The starting design is an 87-residue minibinder directed at a dienelactone hydrolase domain-containing protein from Lawsonella. All structures and all effects on binding described here are predictions from a computer model, not laboratory measurements.

Target sequence: MATKLKKLVSDLSYIGPKRVMRGDLSDAHLEGVVFAPTGRTSVPTVIVIPDWLTPVGAYHELARHLASWGMACVVPKLKNNGLNDAADMTEQVAALVQTLRGVQLGNGTAQLDGDKVALLGHGLGGAVVAETAAKGVPLKAVVAAYPTEASPSPLEYTVRATVPALVITPEFPPLLSVDVSEDFAHSWGASVVMRKVPGCTRMGMTGNSLLERFGLSETNDKKPLRAQTALMTGYLWYQLTGEKDFKGFAALDSDIAGTEVVLTEQQENDDAAPKRSKRPFARLVR

Starting design: SSDQEEAKKMAEDFAEELEEAKKKEPSRSEVFEMARKFLEEFKEKFKDNPSLTAYVNLGREFVVIVLIDEDDEEFGLAIIVDVFKDN

The binder presents its second helix and its β-sheet to a site made mostly of loops. From the helix, F32, R36 and L39 gather around the target's L83. In the first strand, V56 forms a backbone hydrogen bond with the target's G82, while Y55 and N57 lie against the target's W52. In the second strand, F62 meets the target's L175 and L176, V64 its W52, and V66 its L53 and F214. At the edge, the backbone of binder residues E73 and F75 hydrogen-bonds to the target's R213.

Each variant is built on the best design so far, called the reference, and compared with it. Replacements always refer to the binder.

## Variant 1: K43L

K43L is computed to be unfavorable. The lysine, in the second helix, has no lasting contact with the target, whereas the leucine rests against the target's N81. A hydrocarbon side chain offers that polar amide no hydrogen bond, which may be why the added contact does not pay. The starting design remains the reference.

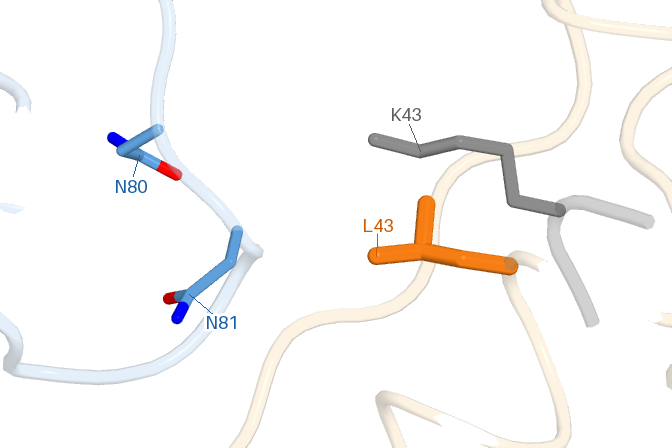
K43L near the target's N80 and N81, with the old side chain in gray, the new one in orange and target residues in blue. Dashes in these pictures mark polar contacts in a single prediction; some don't hold up in repeat predictions, and the text doesn't count them.

## Variant 2: F75A

The loop replacement F75A is computed to be about neutral. F75 reaches the target's R213 through a backbone hydrogen bond, and the alanine holds no steady contact. Neither the ring nor that bond appears essential, and F75 is retained.

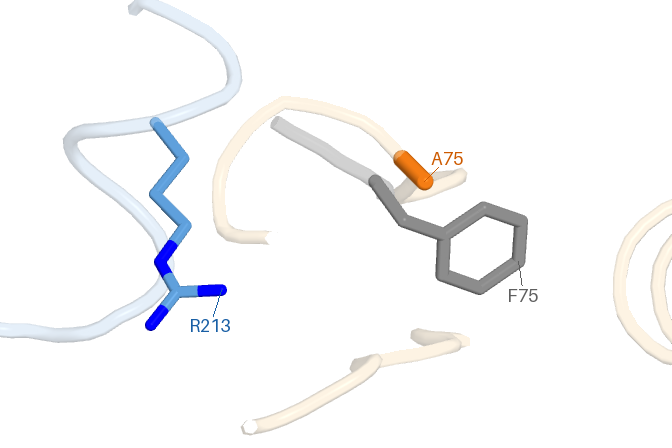
F75A beside the target's R213.

## Variant 3: V64N

Placing V64N in the second strand is computed to be unfavorable. Valine sits against the target's W52, but asparagine leaves that ring to contact the target's L176 and hydrogen-bond to its backbone. Elsewhere, new contacts include a salt bridge from binder R60 to the target's E149, while binder F62 loses the target's L175. The gains apparently cannot make up for the nonpolar cover removed from W52, so V64 stays.

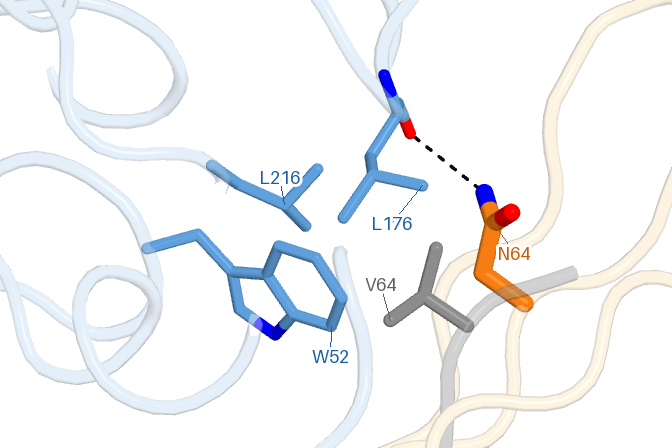
V64N with the target's W52, L176 and L216.

## Variant 4: D72P

For D72P, the computed binding is essentially unchanged. Neither residue at this loop position engages the target steadily. Binder F62 again loses the target's L175, this time without evident cost. The replacement is not carried forward.

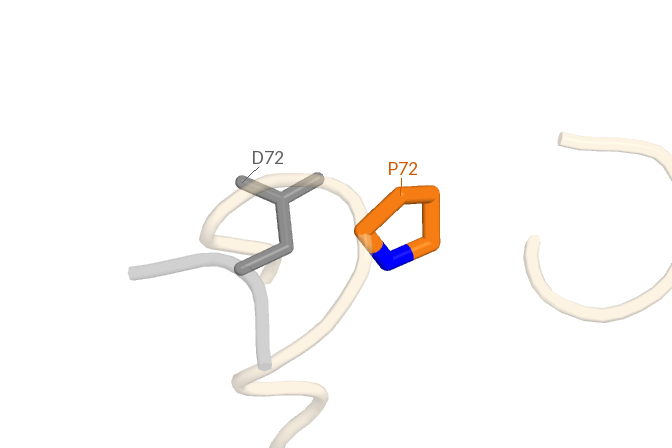
D72P, with the old binder laid onto the new pose and no target residue close enough to be drawn.

## Variant 5: F32W/T53R/N57K/R60P

Together, F32W/T53R/N57K/R60P are computed to be favorable. W32 keeps the phenylalanine's contacts with the target's L83 and S151 but not D85. In the first strand, R53 just reaches the target's N80, where threonine had no steady partner. K57 stays against the target's W52, gives up the asparagine's hydrogen bond to the L176 backbone, and brings a positive charge near the target's R202. In the loop, P60 settles against the target's S177 and V178, which arginine only grazed.

Salt bridges also appear from binder R28 to the target's E149 and from binder E70 to the target's K77. A snugger, stiffer loop and the new charge pairs could explain the gain, but no single replacement can be credited. This variant becomes the reference.

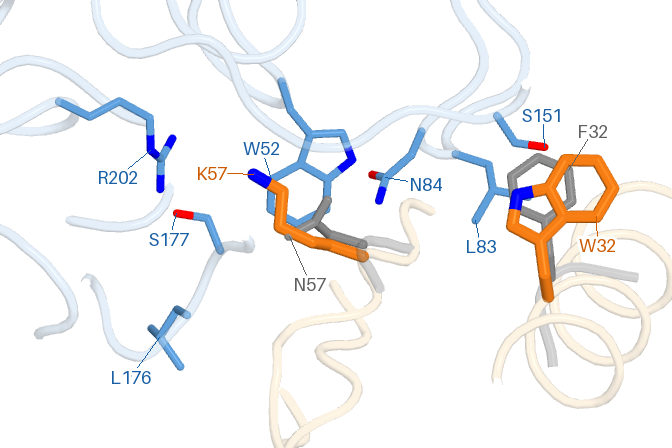
F32W and N57K among the target's W52, L83, N84, S151, L176, S177 and R202.

## Variant 6: V66T

V66T is computed to be strongly unfavorable. Valine in the second strand touches both L53 and F214 of the target, while threonine keeps only L53. The salt bridge between binder R28 and the target's E149 also disappears. The two side chains are nearly the same shape, so the likely problem is a hydroxyl placed in nonpolar surroundings. V66 is kept.

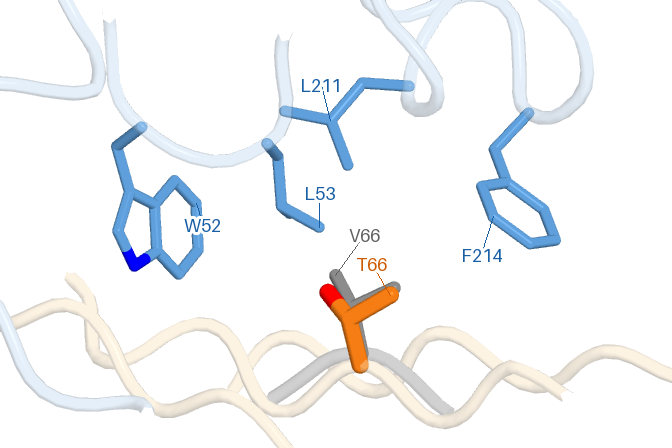
V66T with the target's W52, L53, L211 and F214.

## Variant 7: A78Y

In the third strand, A78Y is computed to make little difference. Tyrosine preserves the alanine's contact with the target's F214 and extends to its L216. Other contacts shift both ways: binder K57 gains hydrogen bonds to the target's L176 and S177, while the losses include the salt bridge from binder E70 to the target's K77. There seems to be room for a ring here but no net reward, and the reference stands.

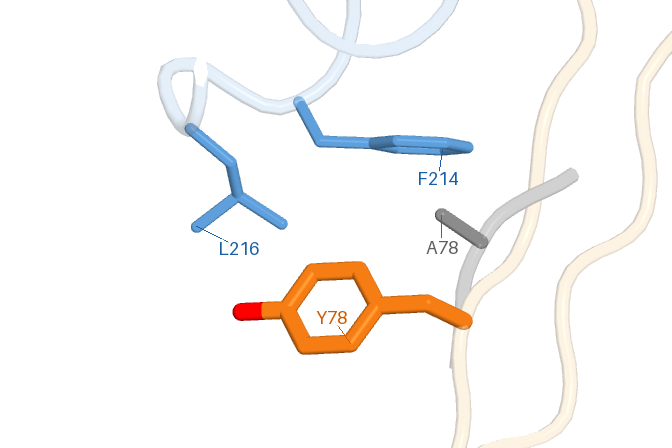
A78Y next to the target's F214 and L216.

## Variant 8: G59W

The computed effect of G59W is strongly unfavorable. The loop glycine lies at the fringe of the target's L176, S177 and V178. With tryptophan, the model cannot place the binder reliably, so no new contacts can be read. The loop may lack space for the ring, or may need a backbone shape that glycine adopts most easily. G59 remains.

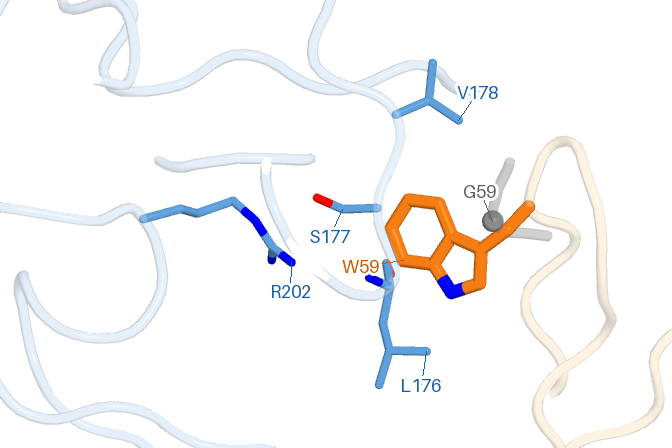
G59W with the target's L176, S177, V178 and R202.

## Variant 9: E70K

Reversing a loop charge with E70K is computed to be highly unfavorable. The glutamate's salt bridge to the target's K77 gives way to a lysine facing a lysine, and a new hydrogen bond from binder K57 to the target's S177 does not compensate. Since A78Y lost the same bridge at little cost, repulsion is a likelier cause than the missing bridge alone. The reference keeps E70.

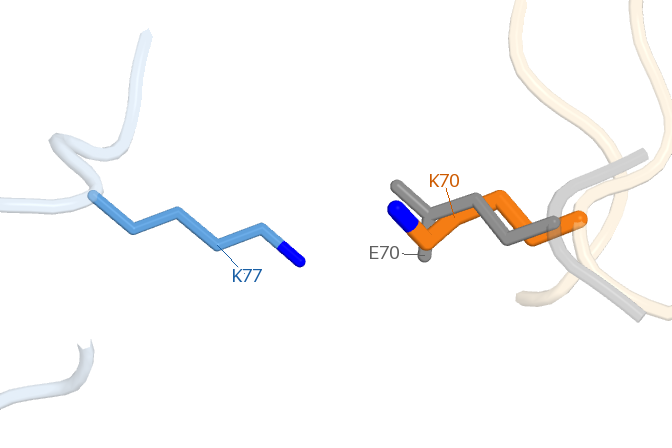
E70K and the target's K77.

## Variant 10: F62V

F62V is computed to be favorable. The phenylalanine in the second strand leans on the target's L175, whereas valine only brushes L175 and L176. The contacts do not explain the gain, though a β-branched residue suits a strand and a smaller one may let the neighboring target loop sit more comfortably. This variant is the new reference.

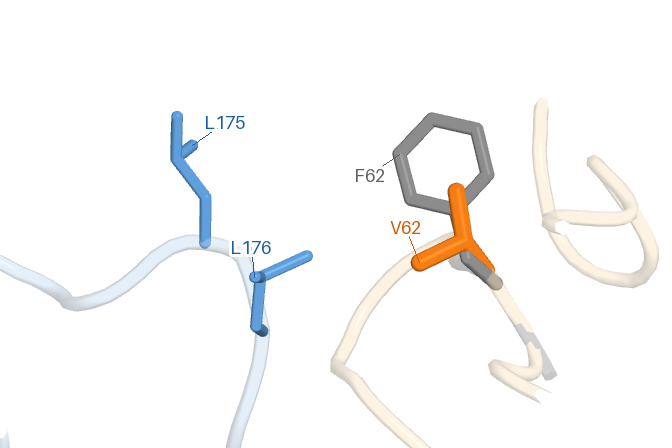
F62V beside the target's L175 and L176.

## Variant 11: W32N/A35F/V66F/G76Y

The combination W32N/A35F/V66F/G76Y is computed to be strongly unfavorable. In the reference, W32 contacts the target's L83, A150 and S151, A35 its L83, and V66 its L53 and F214, while G76 skirts its R213 and F214. The variant has no dependable predicted placement. Removing one large ring and adding three where small residues sat could both uncover L83 and crowd the interface, but the effects cannot be separated. None is adopted.

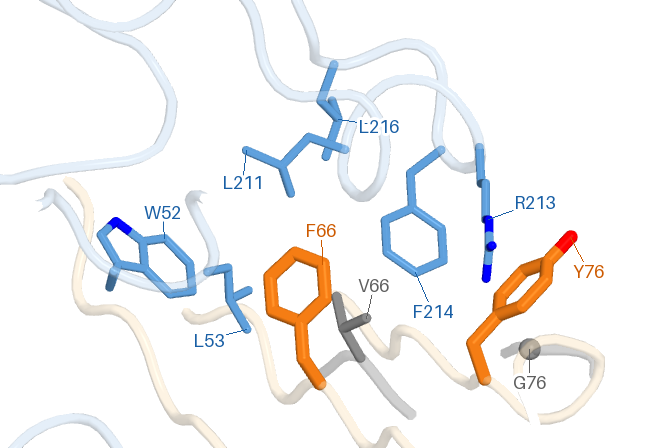
V66F and G76Y with the target's W52, L53, L211, R213, F214 and L216.

## Variant 12: K57Y/L58F/I68R/F75M

With K57Y/L58F/I68R/F75M, the computed result is very unfavorable. Beforehand, K57 lies along the target's W52, L58 lightly touches its L83, E149 and V178, I68 grazes its L210, and the F75 backbone bonds to its R213. Afterward, the binder's position is too uncertain to assign contacts. The tolerance of F75A makes F75M a less likely cause than the added bulk in the first strand or the charge near L210, though none is tested alone. The reference is unchanged.

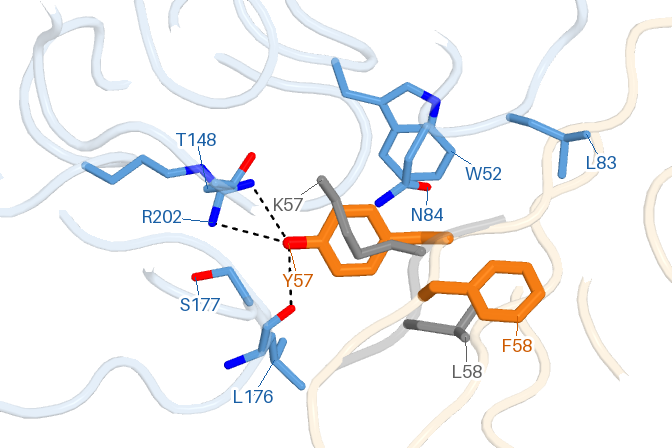
K57Y and L58F among the target's W52, L83, N84, T148, L176, S177 and R202.

## Variant 13: P60I

P60I is computed to be unfavorable by a wide margin. Proline fits against the target's S177 and V178, but with isoleucine the model settles on no trustworthy arrangement. Both are nonpolar, which suggests that proline's compact ring or its restraint on the loop matters more than hydrophobicity. P60 stays.

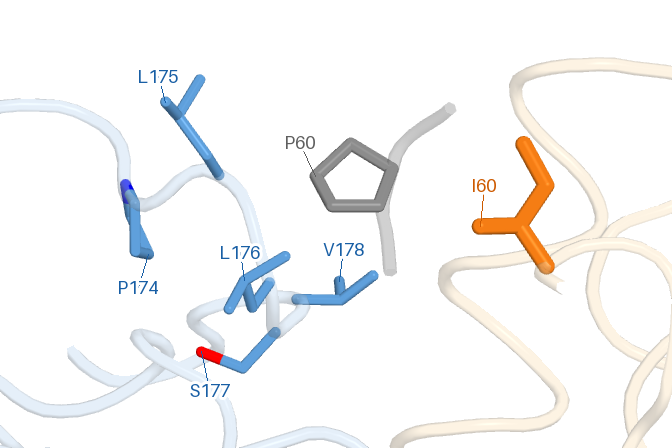
P60I, with the variant laid onto the earlier design's pose, alongside the target's P174, L175, L176, S177 and V178.

## Variant 14: L39M

In the second helix, L39M is computed to be favorable. Methionine meets the same target residues as leucine, G82 and L83. Around it, binder R36 gains contact with the target's L83, R53 hydrogen-bonds to the target's N80 backbone, and K57 reaches the target's N84. Binder A35 loses L83, and V56 loses a backbone hydrogen bond to the target's W52. The flexible, unbranched side chain may let the helix seat better on this loop. The replacement is carried forward.

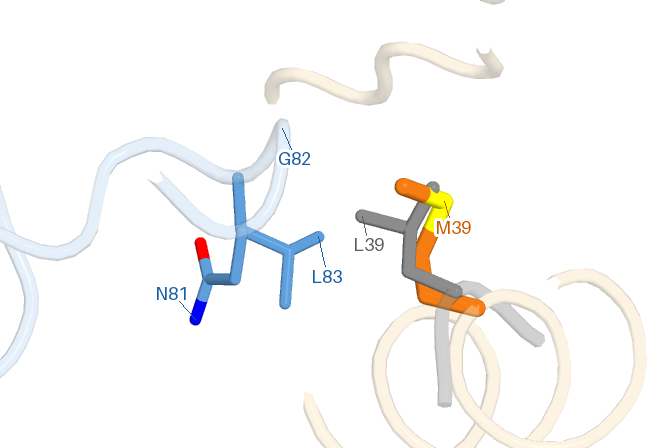
L39M with the target's N81, G82 and L83.

## What the target wants

The best design is variant 14, which carries F32W/L39M/T53R/N57K/R60P/F62V. It is computed to be far more favorable than the start, with a confidently predicted interface.

Final design: SSDQEEAKKMAEDFAEELEEAKKKEPSRSEVWEMARKFMEEFKEKFKDNPSLRAYVKLGPEVVVIVLIDEDDEEFGLAIIVDVFKDN

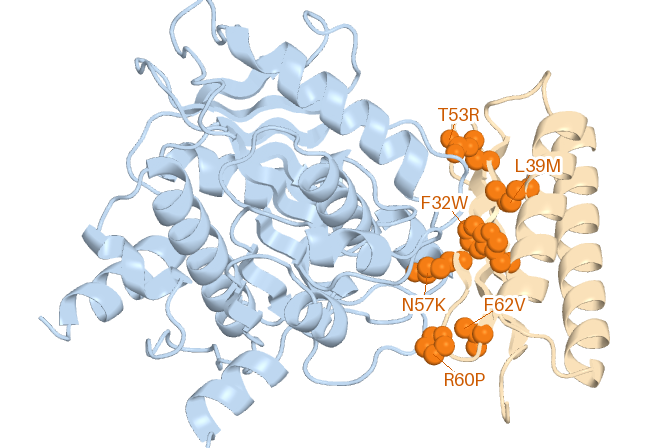
The whole final complex, with the target in pale blue, the binder in pale orange and the side chains that differ from the start as orange spheres.

The predictions favor nonpolar cover over the target's L83, W52 and L53. Binder W32, M39 and V56 surround L83, with the V56 backbone bonded to the target's G82. Binder Y55, K57 and V64 cover W52, and Y55 and V66 cover L53. Valine is preferred to the polar residues tried at 64 and 66. Facing the target's loop from L175 to V178, the model favors compact binder residues: G59, P60 and V62.

Polar contacts complete the modelled interface, with binder R28 pairing with the target's E149 and binder R53 hydrogen-bonding to its N80, although neither is tested alone. The predictions argue against a positive charge at binder position 70, tryptophan at 59, isoleucine at 60 and leucine at 43. Positions 72, 75 and 78 tolerate the replacements tried but show no computed benefit from them.